# A minibinder interface on a dienelactone hydrolase domain

The target was a dienelactone hydrolase domain-containing protein from unclassified Rhodospirillaceae, with the sequence: MTFMLQHIEVDHGKFILAKISITAVADSPTAIILPGKPVEDGSVTSLAEMLIDHGFACCLPSTKVEVQEAKKHPSRNINRPNNSWELNELDQAMRFIRSTPGSNGKVAVIGFGHGGQQAYLAACRLKPDAAIIYHGTHIDDFLEEGRHIDCETVFHLGNDDPYMTDEADRKIHAALIGKFNIAIYKYHAGDAFTNEDDPVNYVREAALLAHTRTLDVLCKLK

The starting design was a 65-residue minibinder: MKIIESPFTAYKSQDFQLAFFHIAFLKNKGKSNEEIKKIIRKRWRKKLSEDDIELLMKLVDEALN

A model of the two together, with the target as the first chain:
Amino acid sequence: MTFMLQHIEVDHGKFILAKISITAVADSPTAIILPGKPVEDGSVTSLAEMLIDHGFACCLPSTKVEVQEAKKHPSRNINRPNNSWELNELDQAMRFIRSTPGSNGKVAVIGFGHGGQQAYLAACRLKPDAAIIYHGTHIDDFLEEGRHIDCETVFHLGNDDPYMTDEADRKIHAALIGKFNIAIYKYHAGDAFTNEDDPVNYVREAALLAHTRTLDVLCKLK
Amino acid sequence: MKIIESPFTAYKSQDFQLAFFHIAFLKNKGKSNEEIKKIIRKRWRKKLSEDDIELLMKLVDEALN
Repeated sequence: MTFMLQHIEVDHGKFILAKISITAVADSPTAIILPGKPVEDGSVTSLAEMLIDHGFACCLPSTKVEVQEAKKHPSRNINRPNNSWELNELDQAMRFIRSTPGSNGKVAVIGFGHGGQQAYLAACRLKPDAAIIYHGTHIDDFLEEGRHIDCETVFHLGNDDPYMTDEADRKIHAALIGKFNIAIYKYHAGDAFTNEDDPVNYVREAALLAHTRTLDVLCKLK
Repeated sequence: MKIIESPFTAYKSQDFQLAFFHIAFLKNKGKSNEEIKKIIRKRWRKKLSEDDIELLMKLVDEALN
């Protein structure tokens, strides 16, 4: 996978850093993938690889540390970005991406854990073309805003996720049930069930099914 | 994961960054350097200075090999 570093202006003289994949497919949708933690995470990289193989561009947040390492070692890659974007910065990234050469103007926001919360809030406030939430944290704190969701939105939740109590699950279903554009999928798995670098929590069958359902939604943006 | 940066990102406009991304996209499509130069000149001539366009022409030959 090859990404190009971009400096996206968010205010006069202020920039956020993004990595945008270089695709050979014209008129491609772009998926913004928001990580959940600063640690190395196989969920983000395996999903990005799958989406690129299926004709999508991917956009990942980048950091100053990653840029400095790339400059010191131009032949060496740094693959483990930390999500540091504020929601207004995510909005600016979405606007920039719609104009990127090779884009069809469609943008999906996908997130894991805390990045899942960001993806949910983007669906409520920023009008992405699709939103995908993998075990997002503290979503039950923002459920009233779910009435503003207009795009196709999918939740992938683990039954054994310690942050998804029976009460949180019930509140999420009660708030979002009946909206035709929202799908909530449950899996016999915990949080991080898509992380191939975590053999304790990785559940291959659940990860494959979740990614297939994600791909079904995103393919409609082509 | 391989990360590429434009050699001038800190000193050039967002239009220049997009033009360099456009070069990378066209190379990945398998366009020849001569085809890329024609496309980039036509697409970006109204948004970038002549000096920036000539720098991009050099980058078509020298970058992303």

The site had two adjoining parts. The binder's N-terminal strand paired with the target's, Lys2 and Ile4 forming backbone hydrogen bonds with target Met1, Phe3 and Leu5. The binder's first helix lay across target Met4, Ile20 and Ile22, reaching Phe96 on a target helix and the following loop at Thr100 and Pro101.

Nothing was tested at the bench, so all structures and changes in binding described here are computed predictions. Each round altered the best design so far, called the parent.

## The first helix and the paired strand

The first round put valine in place of binder Phe21, whose ring lay against target Met4, Ile20, Ile22, Thr100 and Pro101. The variant was expected to be a weaker binder and was not kept. Valine touched target Met4, Gln6 and Thr100 but no longer reached the isoleucines or the proline, suggesting that it was too short to span this largely hydrophobic patch.

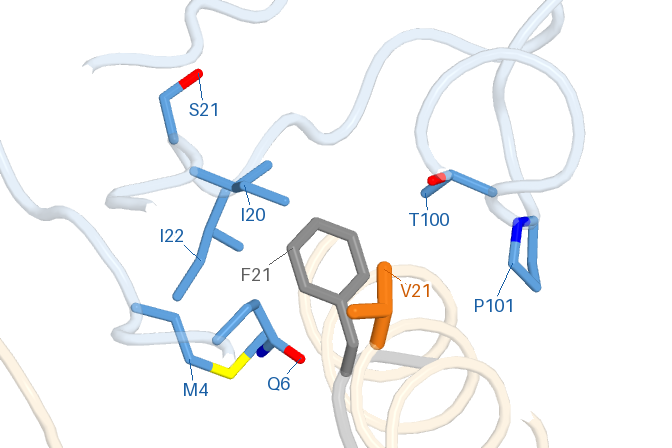
Valine (orange) in place of binder Phe21 (gray), with target residues including Met4, Ile20, Ile22 and Thr100 in blue. Dashes in these pictures mark polar contacts in a single prediction; the text goes by what most predictions agree on, which may be fewer bonds.

The next round combined phenylalanine in place of binder Met1 with leucine in place of Gln17. The methionine had rested on target Phe3 and Lys19, and the glutamine had hydrogen-bonded to the backbone of target His7. A much weaker binder was expected, and the parent stood. The variant could not be placed reliably on the target. Leucine's side chain cannot form the glutamine's hydrogen bond, but either substitution could have been responsible.

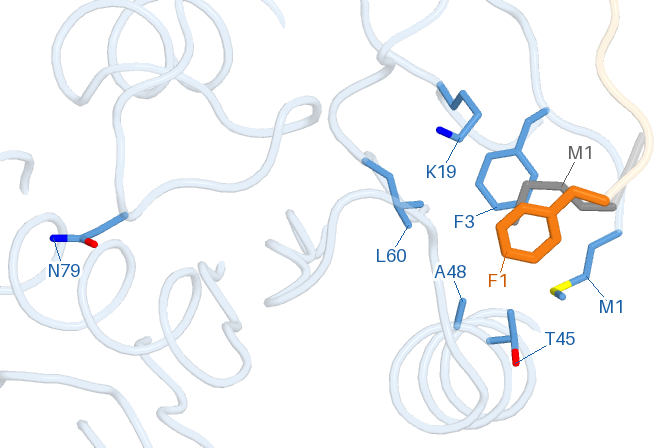
Phenylalanine in place of binder Met1, shown with target Phe3, Lys19 and Leu60.

Proline was then tried in place of binder Ile3, a strand residue touching target Lys19 and Glu66. This design was expected to bind more weakly and was set aside. Proline kept those contacts and added target Phe3 and Leu5, and new hydrogen bonds formed elsewhere to target Lys19 and Arg76. However, binder Lys2 lost its backbone bonds to target Met1 and Phe3, so proline's constrained backbone probably disturbed the strand pairing.

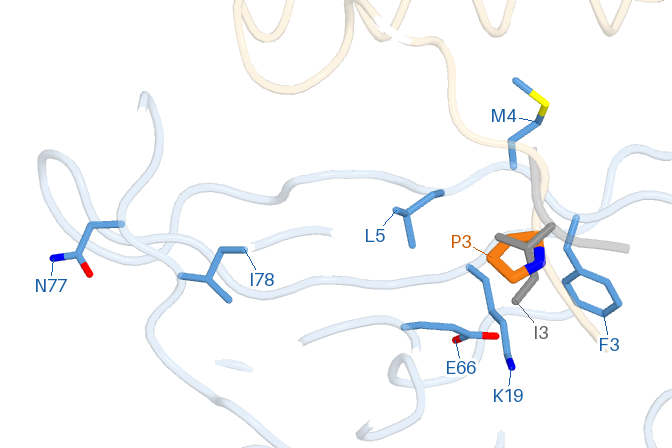
Proline in place of binder Ile3, shown with target Phe3, Leu5, Lys19 and Glu66.

On the helix, phenylalanine was introduced in place of binder Leu18, which had leaned on target Phe96. The prediction was for a weaker binder, leaving the parent unchanged. The ring met target Gln6, Thr100 and Pro101 instead, and the binder shifted, losing the hydrogen bond from Gln17 to target His7 and the contacts of Phe20 with target Met4 and Phe21 with target Ile20. Accommodating this ring apparently pulled its neighbours out of position.

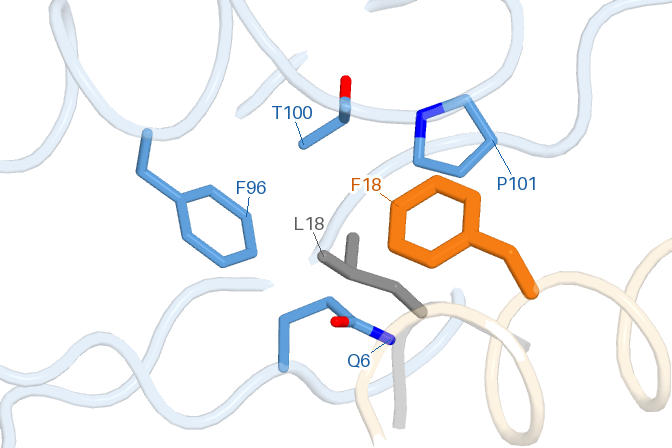
Phenylalanine in place of binder Leu18, shown with target Gln6, Phe96, Thr100 and Pro101.

The fifth round put glycine in place of binder Ile3 and isoleucine in place of Phe25. The former had contacted target Lys19 and Glu66, the latter target Thr23, Val25, Ala26 and Gly102. Expected to be a far weaker binder, the variant was discarded. No dependable bound arrangement emerged. Glycine may have loosened the strand, and a β-branched residue may have suited the helix poorly, but the effects could not be separated.

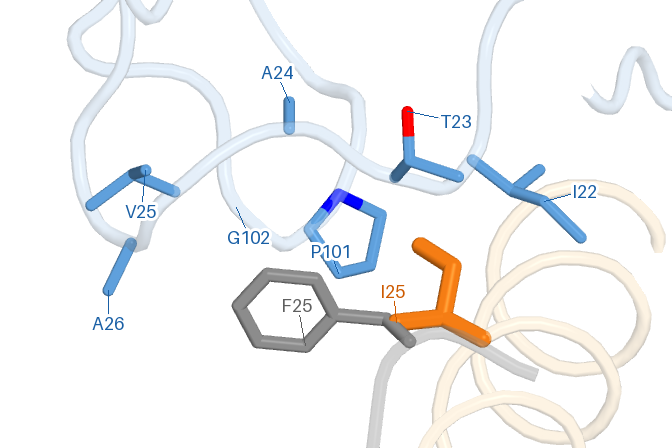
Isoleucine in place of binder Phe25, shown with target Thr23, Val25, Ala26 and Gly102.

Histidine was next put in place of binder Leu18, the neighbour of target Phe96. The result was expected to be a much stronger binder and became the parent. His18 hydrogen-bonded to the backbone of target Phe96 and Ser99 while fitting against these residues, Thr100 and Pro101. Binder Phe25 also gained target Ala24, and Phe21 lost target Pro101. Backbone carbonyls near the end of a helix often lack partners, which may explain why a compact polar ring suited this spot better than leucine or phenylalanine.

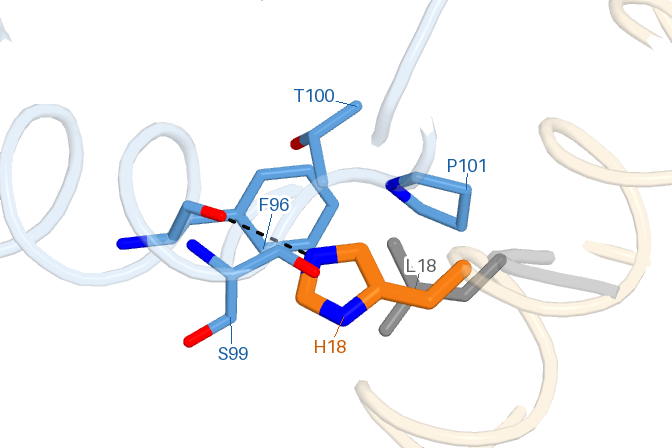
Histidine in place of binder Leu18, shown with target Phe96, Ser99, Thr100 and Pro101.

## Side chains around the N-terminal strand

With His18 carried forward, glutamine was tried in place of binder Glu5, a loop residue lying against target Leu5. Predicted binding was about the same, and the parent was retained. Glutamine only grazed target Leu5 and Ala70, suggesting that the negative charge here mattered little.

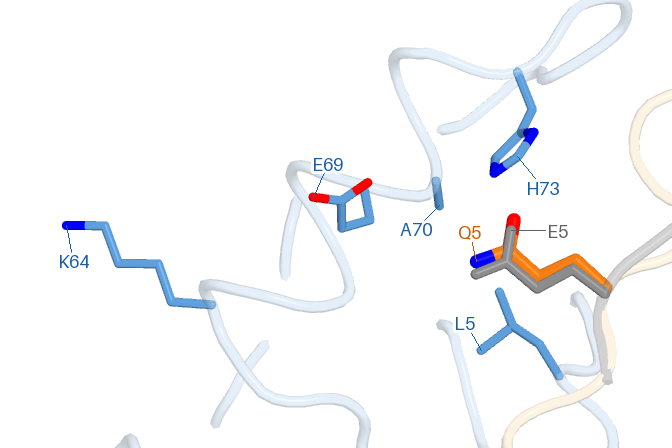
Glutamine in place of binder Glu5, shown with target Leu5, Lys64 and Ala70.

The eighth round put arginine in place of binder Lys2, whose backbone paired with target Met1 and Phe3. The variant was expected to be neither a stronger nor a weaker binder, so lysine stayed. Arginine made the same hydrogen bonds, consistent with an interaction carried by the main chain.

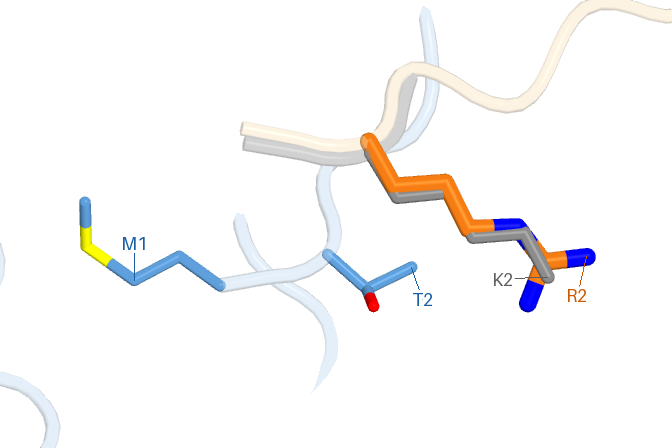
Arginine in place of binder Lys2, shown with target Met1 and Thr2.

Glutamate in place of binder Met1 was then combined with threonine in place of His18. The methionine had touched target Phe3, while the histidine had bonded to the backbone of target Phe96 and Ser99 and contacted Thr100 and Pro101. Far weaker binding was expected, and neither substitution was kept. The modelled complex was too uncertain to interpret. Threonine may have been too short to replace histidine, and a charge may have been unwelcome beside target Phe3, but neither was tested alone.

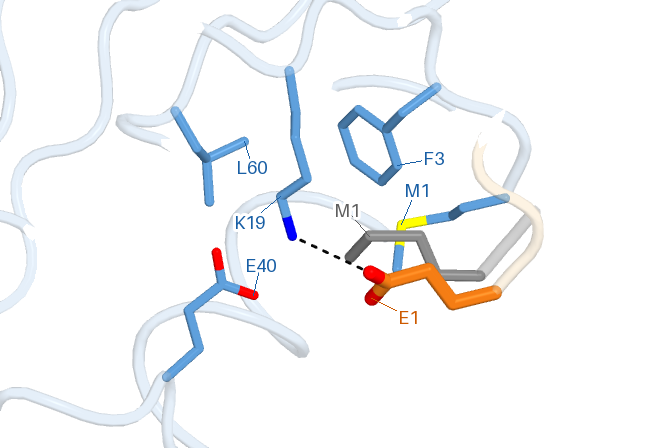
Glutamate in place of binder Met1, shown with target Phe3, Lys19, Glu40 and Leu60.

Tyrosine followed in place of binder Lys2, the backbone partner of target Met1 and Phe3. A binder of similar strength was expected, and the parent remained. The pairing persisted as it had with arginine, implying that side-chain identity mattered little here.

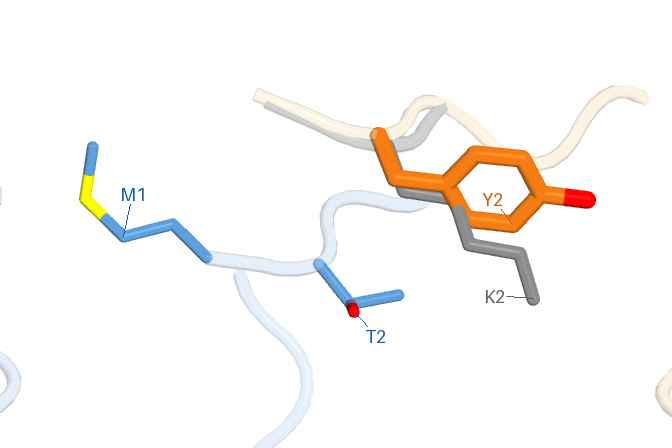
Tyrosine in place of binder Lys2, shown with target Met1 and Thr2.

## The helical face and the target loops

The eleventh round put tryptophan in place of binder Gln17, which lay against target His7 and hydrogen-bonded to its backbone. This variant was expected to be a much weaker binder and was dropped. Its position on the target was unresolved, so contacts offered no explanation. A need for a slender polar side chain would fit both this result and the earlier leucine variant, although that design carried a second substitution.

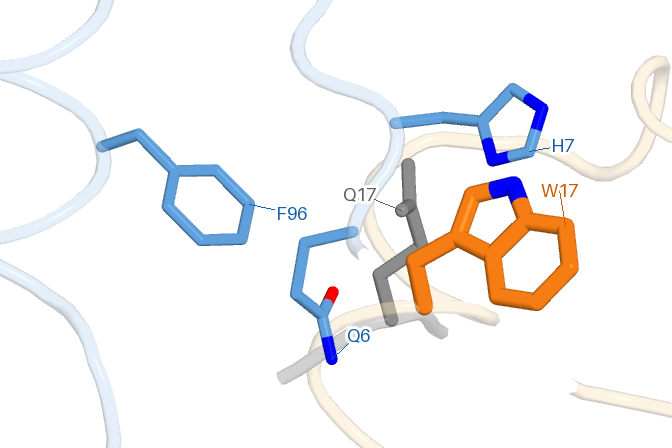
Tryptophan in place of binder Gln17, shown with target Gln6, His7 and Phe96.

Methionine in place of binder Phe20 was next paired with valine in place of Phe21. Both rings had covered target Met4, and Phe21 also reached target Ile20, Ile22 and Thr100. The expectation was of a far weaker binder, so both phenylalanines stayed. Methionine merely brushed target Met4 and Gln6, valine retained only target Thr100, and binder Ile4 lost target Met4 as well. Uncovering the hydrophobic patch was the likely cost, though the share due to position 20 was not isolated.

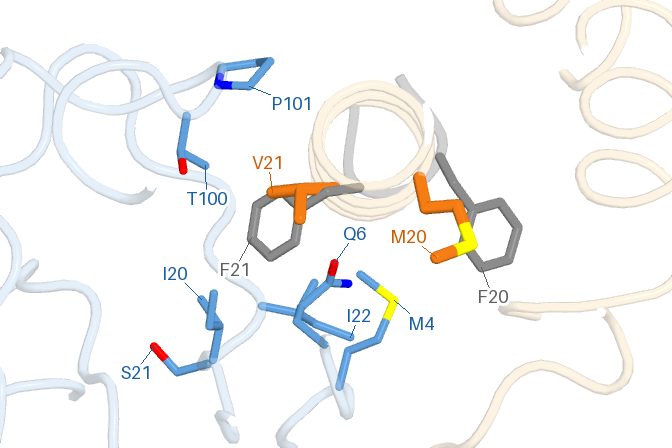
Methionine in place of binder Phe20 and valine in place of Phe21, shown with target Met4, Ile20, Ile22 and Thr100.

Leucine was then tried alone in place of binder Phe21, again removing the ring from target Met4, Ile20, Ile22 and Thr100. It was expected to give a weaker binder and was not adopted. Leucine contacted target Met4, Gln6, Phe96 and Thr100 but, like valine, missed the isoleucines. Hydrophobicity thus seemed insufficient without the ring's reach.

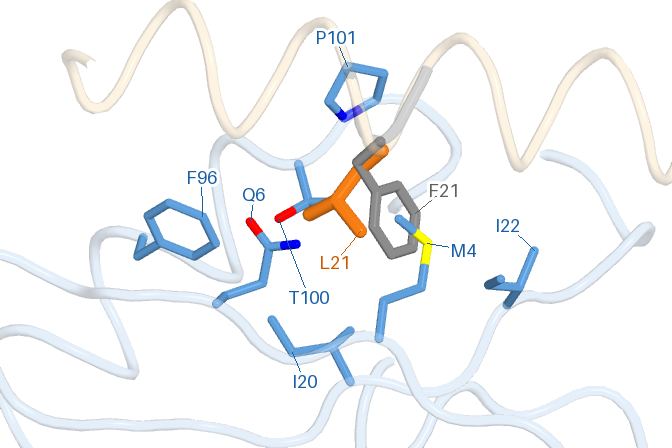
Leucine in place of binder Phe21, shown with target Met4, Ile20, Ile22 and Phe96.

Another round put tyrosine in place of binder His18 and asparagine in place of Trp44. The histidine had bonded to the backbone of target Phe96 and Ser99, and the tryptophan, on the second helix, had touched target Pro101. Binding was expected to be much weaker, and the parent stood. Tyrosine lay against target Phe96, Ser99 and Thr100 without the hydrogen bonds, while asparagine made no lasting target contact. This fitted a role for histidine's polar ring, but losing tryptophan could also have contributed.

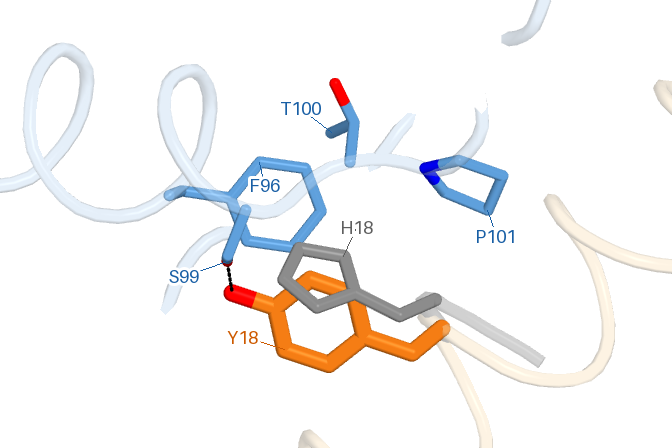
Tyrosine in place of binder His18, shown with target Phe96, Ser99, Thr100 and Pro101.

Alanine in place of binder Gln14 was combined with glutamine in place of Phe25. Gln14 had touched target Phe96, and Phe25 had spread over target Thr23 through Ala26 and Gly102. The design was expected to be a stronger binder, and both substitutions were kept. Ala14 still met target Phe96, while Gln25 settled against target Ile22 and Pro101 and hydrogen-bonded to the proline's backbone. That bond may have helped, as may alanine's preference for helices, but neither could be credited separately.

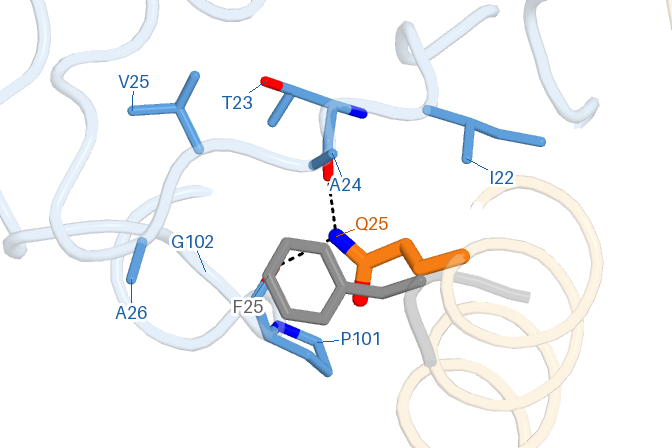
Glutamine in place of binder Phe25, shown with target Ile22, Thr23, Pro101 and Gly102.

## The interface as a whole

The best design carried Ala14, His18 and Gln25 and was expected to be a much stronger binder than the start, with a confidently modelled interface. Its sequence was: MKIIESPFTAYKSADFQHAFFHIAQLKNKGKSNEEIKKIIRKRWRKKLSEDDIELLMKLVDEALN

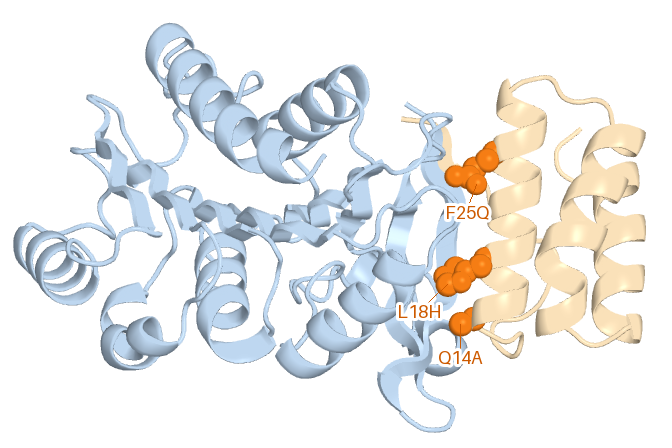
The final complex, with the target in pale blue, the binder in pale orange and side chains that differ from the start as orange spheres.

The predictions favoured a binder that paired with the target's N-terminal strand through positions 2 and 4, with some freedom of side chain at positions 2 and 5. On the binder's helix, they favoured phenylalanine at position 21 to span target Met4, Ile20 and Ile22, probably supported by Phe20. Around this core they favoured polar side chains able to bond to the target backbone: most clearly histidine at 18, along with glutamine at 17 and, in company with Ala14, glutamine at 25.

They disfavoured proline at binder position 3, smaller aliphatic residues at 21, phenylalanine at 18 and tryptophan at 17. Glycine at 3, threonine or tyrosine at 18, and replacements of binder Met1, Phe20 or Trp44 also warranted caution, although these were seen only alongside other substitutions.